# Mutating an antibody Fv against A-type ATP synthase subunit F

The target is subunit F of the A-type ATP synthase from the TACK group of archaea, possibly just one domain of it: MLEVEELKIVAIGDEDAVAGFKLAGVSEGKVAKTPEEVEAALKEAARDEEVAVVIITEDVASKAPSLLQELYLRPRPAIVEVPSKSGAVEEREDPIRELLRRAIGVEVSVG

The starting binder is an antibody Fv with heavy (HC) and light (LC) variable domains: VH: EVQLVESGGGLVQPKGSLKLSCAASGFTFSDYRMNWVRQAPGKGLEWVARIRDKANNYVTYYADSVKDRFTISRDDSQSMLYLQMNNLKTEDTAMYYCVRGSFDYWGQGTSVTVSS VL: DIQMTQSPASLSASVGETVTITCRASGNIIGQLAWFQQKQGKSPQLLVYNAALLEDGVPSRFSGSGSGTQYSLKINSLQPEDFGSYYCQHNYGFPRTFGGGTKLEIK

A model of the two together, with the target as the first chain:
Amino acid sequence: MLEVEELKIVAIGDEDAVAGFKLAGVSEGKVAKTPEEVEAALKEAARDEEVAVVIITEDVASKAPSLLQELYLRPRPAIVEVPSKSGAVEEREDPIRELLRRAIGVEVSVG
Amino acid sequence: EVQLVESGGGLVQPKGSLKLSCAASGFTFSDYRMNWVRQAPGKGLEWVARIRDKANNYVTYYADSVKDRFTISRDDSQSMLYLQMNNLKTEDTAMYYCVRGSFDYWGQGTSVTVSS
Amino acid sequence: DIQMTQSPASLSASVGETVTITCRASGNIIGQLAWFQQKQGKSPQLLVYNAALLEDGVPSRFSGSGSGTQYSLKINSLQPEDFGSYYCQHNYGFPRTFGGGTKLEIK
């Protein structure tokens, strides 16, 4: 029988975006800013069979368009692009939860 | 540079025990799931066991052929992966490889021979 | 358990030829398939992951394809260094199973 417990969501973006998504309950974040870093982060997430969803900010996603096009063809991981302007996030738990809800329809616990 | 170096292989009699070690370097070991894969002489590859990383509570998985006889473990403070092999059988004869979680890096292997 | 049926078991080809190796999974593995190359006396090396993504440093003459239960590795314009054994592996659940291998030999 297939065992699929503890599937992960990975966030990819700049330092502020990753910090915000981790506060919203995303299990792992990869800070990536250059095209090379973005491709590396996406490939690492794609290799990991425990990763079900990759959340990537639009500004960062624009740096690896060809790889993202390939990943969209795959049933997993699901790639979700989200707005890059999270602004100051000192009070952003609800906005980040709302972005996740809109993007993937998943309720995320915030600690 | 990622390196995985296996040791502890050798000749052992049926029903004997042996403990394999794998020294890891060049990456943050505690962040990675790890596997053992074996290859009998002249045969194909067989996945043996997997242990998840600390963040995933070190959950372990085993092939049916070794379940209840083999135990995978790790020591993150020393960057070591282990395979305790008990009640060995002749069909356990193989080269044993230490393999990083996504199968992207493999050690050179350590040879285990189970023979009377 | 998902079984991987790999074919052919052996294949003879000349430098410059194009070859295709196939794997069939006994159940849908949703593209969770990798290809490995093992040269004689060496450890396996990852070539392709997630069915079609090339590992860094792998020449572009290698390509993977497939979905569902059917997957292929294609090697265009074979080079002398490509001869050896090839294995597929699924990573869709447990146990992780390998195909039986394909030995690619020079004709």

The site on the target includes the N-terminal residues M1, L2, E6 and K8. It also takes in helical K43, E44, A46 and R47, the acidic loop D48–E50, helical E70 and L71, and the loop R74–P77.

All structures and binding outcomes here are computed predictions, and none has been measured. Numbering runs sequentially along each chain rather than following an antibody scheme. Each design is made from the current lead and compared with it. The first lead is the starting Fv, which has no reliable placement on the target.

## Design 1

Q: Should I expect S to D at HC position 102 to leave binding intact, or change it?

A: Expect a change for the worse. The mutation replaces a small hydroxyl in CDR-H3 with a negative charge. Neither version docks convincingly, so contacts cannot explain the drop.

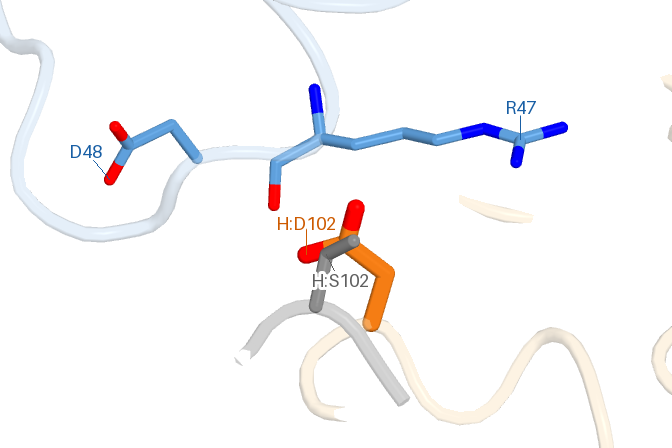
S to D at HC position 102, with the old side chain in gray, the new one in orange, and target R47 and D48 in blue. Here and below, any dashes link polar atoms that lie close in one sampled model; a bond that most other predictions lack is treated as absent in the text.

## Design 2

Q: Are S to I at HC position 102, D to L at HC position 104 and Q to M at LC position 32 together expected to enhance or reduce affinity?

A: They are expected to reduce it. Polar side chains in CDR-H3 and CDR-L1 become hydrophobic, and the placement stays uncertain. No single mutation can be blamed.

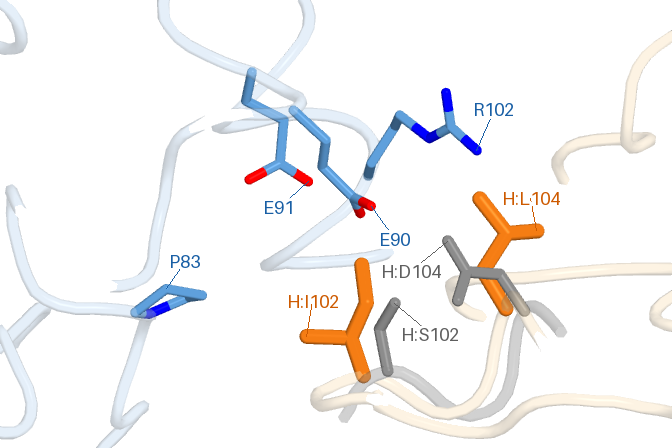
S to I at HC position 102 and D to L at HC position 104, with target P83, E90, E91 and R102 and the old binder overlaid on the new pose.

## Design 3

Q: Would R to F at HC position 50, L to F at LC position 53 and G to Y at LC position 93 make the binder better?

A: Probably not; the prediction looks worse. Aromatic rings enter CDR-H2, CDR-L2 and CDR-L3, costing a positive charge and a flexible glycine. There is no dependable interface to show which change matters.

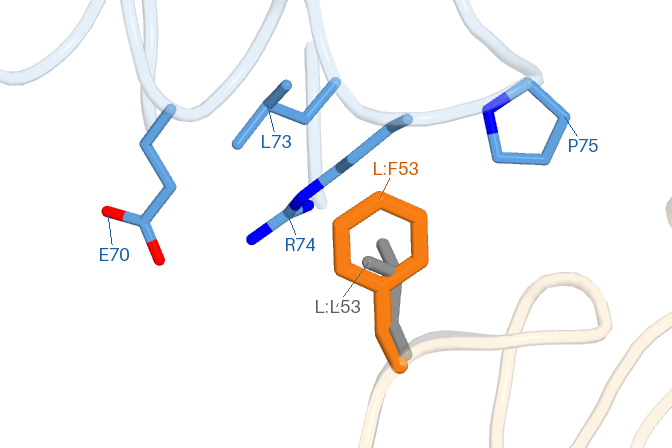
L to F at LC position 53, with target E70, L73, R74 and P75 and the old binder overlaid on the new pose.

## Design 4

Q: Is the variant with Y to H at LC position 49 worth pursuing for binding?

A: No, it is predicted to bind worse. Histidine gives this framework position a smaller, more polar ring, but the docking is too uncertain to link that to the result.

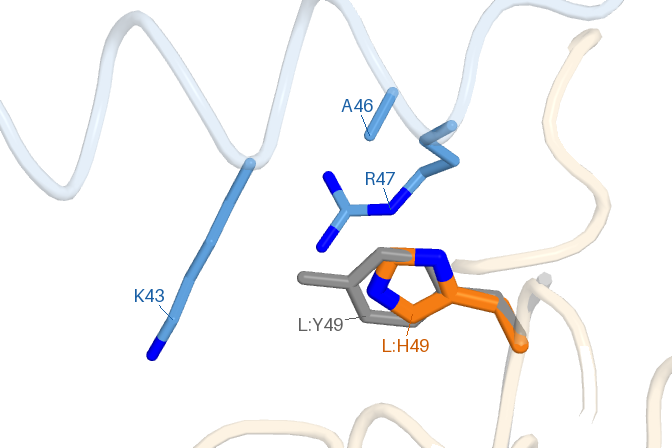
Y to H at LC position 49, with target K43, A46 and R47.

## Design 5

Q: Does D to Q at LC position 56 improve modelled binding, or is it a liability?

A: It is a predicted liability. CDR-L2 loses a negative charge while staying polar. With the pose unsettled, no partner for that charge can be assigned.

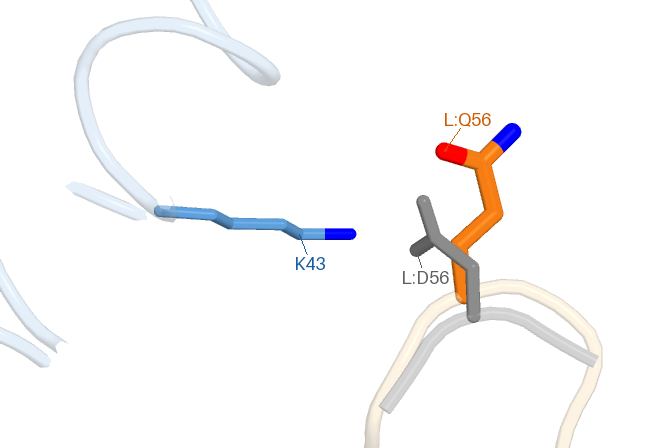
D to Q at LC position 56, with target K43.

## Design 6

Q: Does D to V at LC position 56 give better predicted affinity than the current lead has?

A: No, its computed affinity is poorer, again without a trustworthy pose. Polar glutamine and hydrophobic valine both fall short here, which suggests that the aspartate's charge is useful.

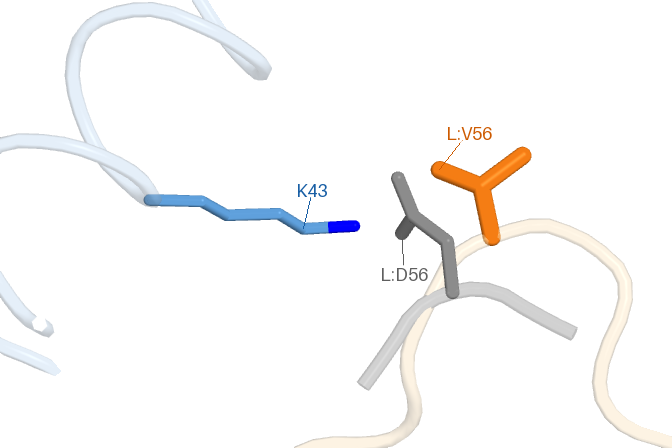
D to V at LC position 56, with target K43.

## Design 7

Q: Should I expect E to Y at LC position 55 to preserve binding, or alter it?

A: Expect it to alter binding for the worse. Another CDR-L2 acid is removed, this time for an aromatic ring. Charge may matter here too, though no reliable contacts confirm it.

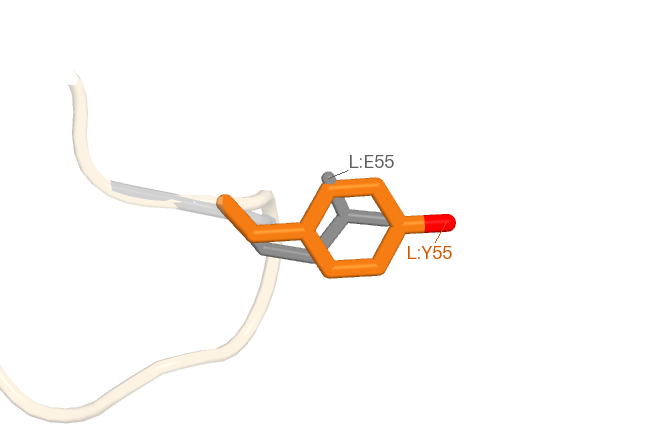
E to Y at LC position 55, with the old binder overlaid on the new pose and no target residue near enough to draw.

## Design 8

Q: Is combining R to Y at HC position 33, S to W at HC position 102 and L to E at LC position 53 expected to be affinity-enhancing or affinity-reducing?

A: It is expected to be reducing, so the starting Fv remains the current lead. CDR-H1 and CDR-H3 gain bulky rings, and the binder becomes more negative. The complex stays ill-defined, leaving the cause open.

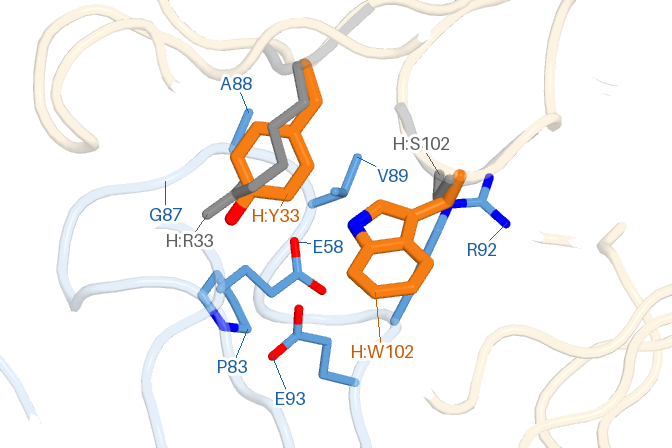
R to Y at HC position 33 and S to W at HC position 102, with target residues including E58, P83, V89 and R92 and the old binder overlaid on the new pose.

## Design 9

Q: Would Q to N at LC position 32 make the binder better?

A: Probably, yes: predicted binding is far better, and this design becomes the current lead. The Fv now has a well-defined pose, in which LC N32 of CDR-L1 hydrogen-bonds to target R76. Asparagine keeps the amide but is one methylene shorter, which plausibly suits the distance to that arginine.

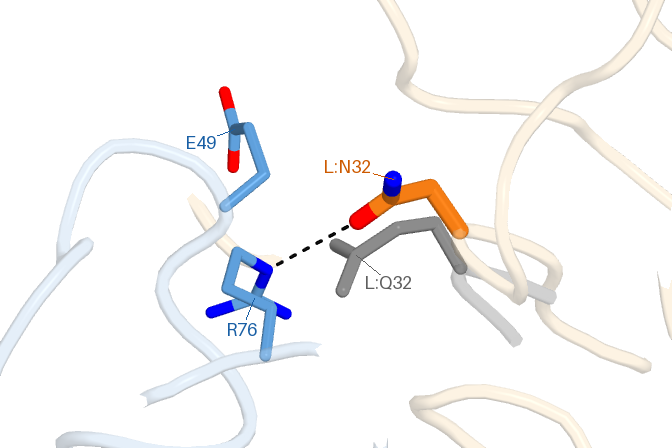
Q to N at LC position 32, with target E49 and R76.

## Design 10

Q: On this new lead, is D to Q at LC position 56 worth pursuing?

A: No, it is again predicted to bind worse. LC D56 forms a salt bridge with target K43, whereas glutamine makes no lasting contact. Elsewhere, HC D104 gains a salt bridge with target R47, but positive HC R100 also comes close to that arginine. A need for negative charge at LC position 56 would fit this result along with designs 5 and 6.

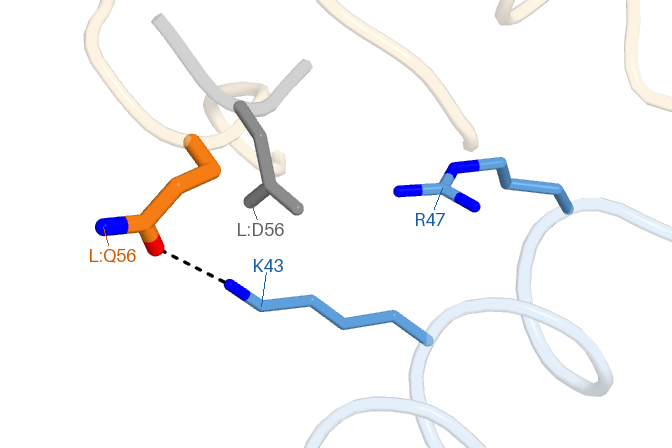
D to Q at LC position 56, with target K43 and R47.

## Design 11

Q: Does N to L at LC position 91 improve predicted binding, or is it a liability?

A: It improves predicted binding and is carried forward. In CDR-L3, asparagine only grazes target E49, while leucine rests against it, probably using the nonpolar part of the glutamate side chain. LC N50 also gains a backbone hydrogen bond to target R74, so some of the benefit may be indirect.

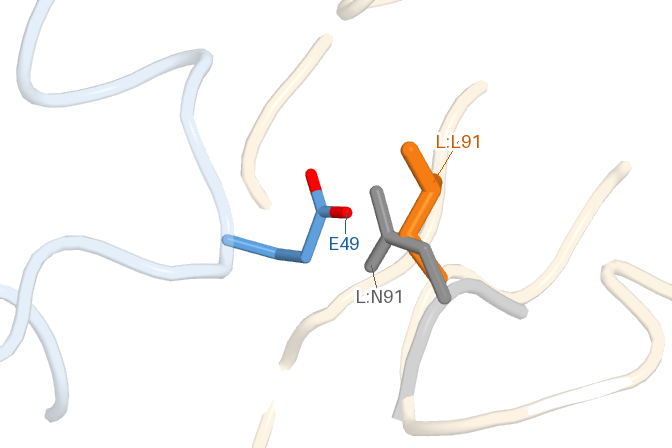
N to L at LC position 91, with target E49.

## Design 12

Q: Do I to N at LC position 30, F to R at LC position 94 and R to F at LC position 96 give better predicted affinity than the current lead has?

A: Yes, computed affinity is far better, and all three mutations join the lead. In CDR-L1, LC N30 lies against target P75, as the isoleucine does. In CDR-L3, LC position 94 trades a glancing touch on target M1 for a salt bridge with target E6. LC position 96 gives up its salt bridge and packing with target E49, which phenylalanine only brushes.

The heavy chain adjusts too. HC Y61 gains a hydrogen bond to target E6, and HC S102 swaps packing on target R47 for hydrogen bonds to that residue's backbone and to target E49. Relocating the positive charge may help, but this design alone cannot divide the credit.

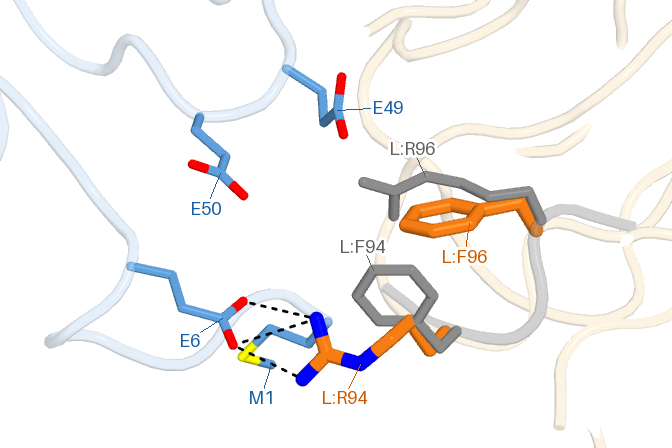
F to R at LC position 94 and R to F at LC position 96, with target M1, E6, E49 and E50.

## Design 13

Q: Should I expect R to V at LC position 94 to leave binding intact, or change it?

A: Expect a change for the worse. Short, uncharged valine loses the salt bridge with target E6 and finds no stable partner. The hydrogen bond from HC Y61 to target E6 also goes, as does the backbone bond between LC Y92 and target M1. The arginine appears to help hold the target's N-terminal segment in place.

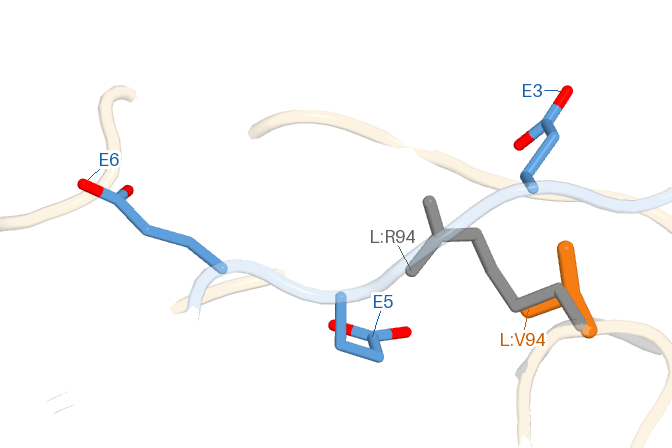
R to V at LC position 94, with target E3, E5 and E6.

## Design 14

Q: Is R to K at HC position 33 expected to enhance or reduce affinity?

A: It is expected to do neither, and the current lead keeps arginine. Either CDR-H1 side chain forms salt bridges with target D48, E49 and E50 and leans on the last of these. Lysine avoids arginine's closeness to the like-charged target K8, with no evident gain. Positive charge seems to matter more than which residue supplies it.

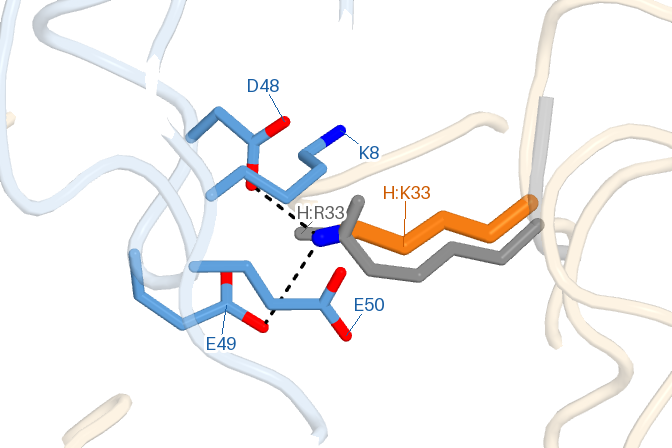
R to K at HC position 33, with target K8, D48, E49 and E50.

## Design 15

Q: Would R to Y at HC position 50, S to F at HC position 102 and Y to L at LC position 49 make the binder better?

A: Probably not; the prediction is far worse, and the Fv loses its defined pose. In the current lead, HC R50 forms salt bridges with target E49 and E50, and HC S102 hydrogen-bonds to target E49 and the target R47 backbone. LC Y49 sits against target A46 and R47. The mutations remove the charge, hydroxyl and ring at those respective positions all at once, so their individual costs are unknown.

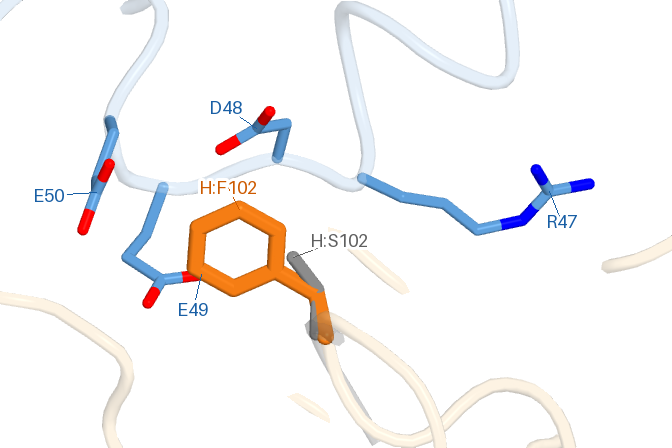
S to F at HC position 102, with target R47, D48, E49 and E50 and the variant overlaid on the earlier design's pose.

## Design 16

Q: Is the variant with R to N at HC position 52 worth pursuing for binding?

A: No, its modelled binding is worse. This CDR-H2 arginine forms a salt bridge with target E50, which the shorter, neutral asparagine hardly reaches. LC R94 picks up a salt bridge with that glutamate, HC Y32 settles against target E44, and HC S102 against target R47. These gains apparently fail to offset losing both the original bridge and the backbone bond from LC Y92 to target M1.

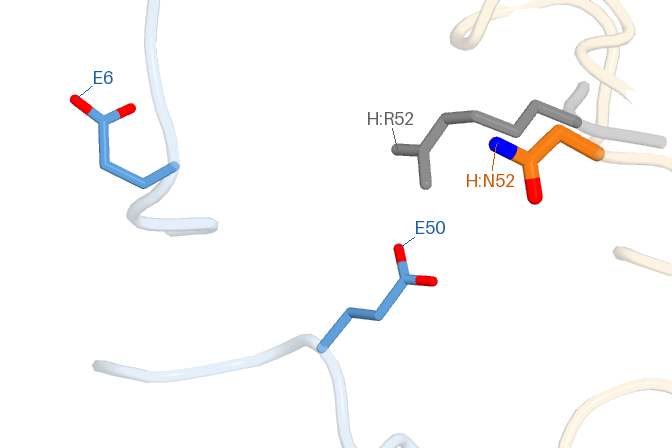
R to N at HC position 52, with target E6 and E50.

## Design 17

Q: Does R to L at LC position 94 improve modelled binding, or is it a liability?

A: It is a predicted liability. Leucine cannot replace the salt bridge with target E6 and holds no consistent contact. LC Y92 loses its backbone bond and packing with target M1, although HC S102 gains packing on target R47 and LC Y49 on target K43. Together with valine, this suggests that hydrophobic bulk cannot stand in for the charge.

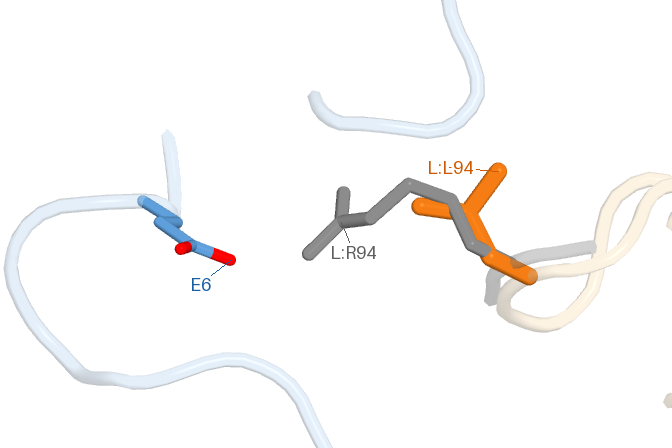
R to L at LC position 94, with target E6.

## Design 18

Q: Does Y to F at LC position 92 give better predicted affinity than the current lead has?

A: No, computed affinity is about equal, so tyrosine stays. Phenylalanine loses the packing against target M1 but keeps the backbone-to-backbone hydrogen bond with it. That bond needs no side-chain hydroxyl, which may explain why this CDR-L3 position tolerates the swap.

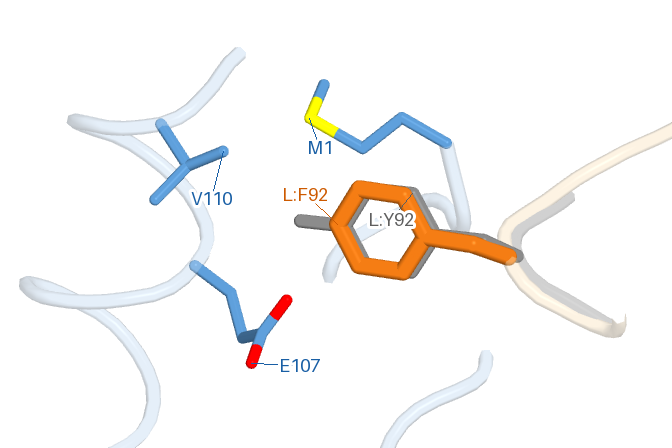
Y to F at LC position 92, with target M1, E107 and V110.

## The best design and what the predictions favor

Design 12 is the best overall, with a confidently modelled interface and far better predicted binding than the start. Its HC is unchanged. Its LC carries I to N at position 30, Q to N at position 32, N to L at position 91, F to R at position 94 and R to F at position 96.

Its sequence is: VH: EVQLVESGGGLVQPKGSLKLSCAASGFTFSDYRMNWVRQAPGKGLEWVARIRDKANNYVTYYADSVKDRFTISRDDSQSMLYLQMNNLKTEDTAMYYCVRGSFDYWGQGTSVTVSS VL: DIQMTQSPASLSASVGETVTITCRASGNINGNLAWFQQKQGKSPQLLVYNAALLEDGVPSRFSGSGSGTQYSLKINSLQPEDFGSYYCQHLYGRPFTFGGGTKLEIK

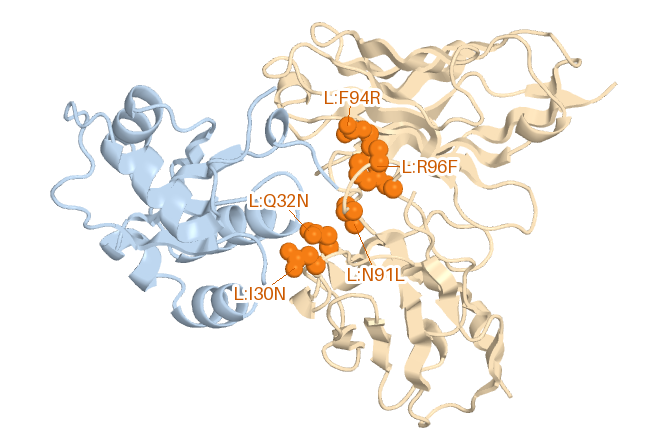
The whole final complex, with the target in pale blue, the binder in pale orange and side chains that differ from the start as orange spheres.

The predictions favor a binder that matches this target's charges patch by patch. HC R33, R50 and R52 meet the target's acidic D48–E50 loop, and lysine serves about equally at HC position 33. LC R94 pairs with target E6, supported by a hydrogen bond from HC Y61. The target's basic residues call for acids, with LC E55 facing target R47 and LC D56 facing target K43.

Around those charges, the predictions favor a short amide at LC position 32 for target R76 and leucine at LC position 91 against target E49. The modelled interface also uses the small, polar HC S102, the ring of LC Y49, and hydrogen bonds from LC N50 to target A46, R74 and R76. LC position 92 holds target M1 through its backbone and accepts tyrosine or phenylalanine.

The predictions argue against neutral replacements at HC position 52 and LC positions 55, 56 and 94, and against histidine at LC position 49 or aspartate at HC position 102. Large hydrophobic residues at HC positions 50 and 102 also look best avoided, though that evidence comes only from combined mutations.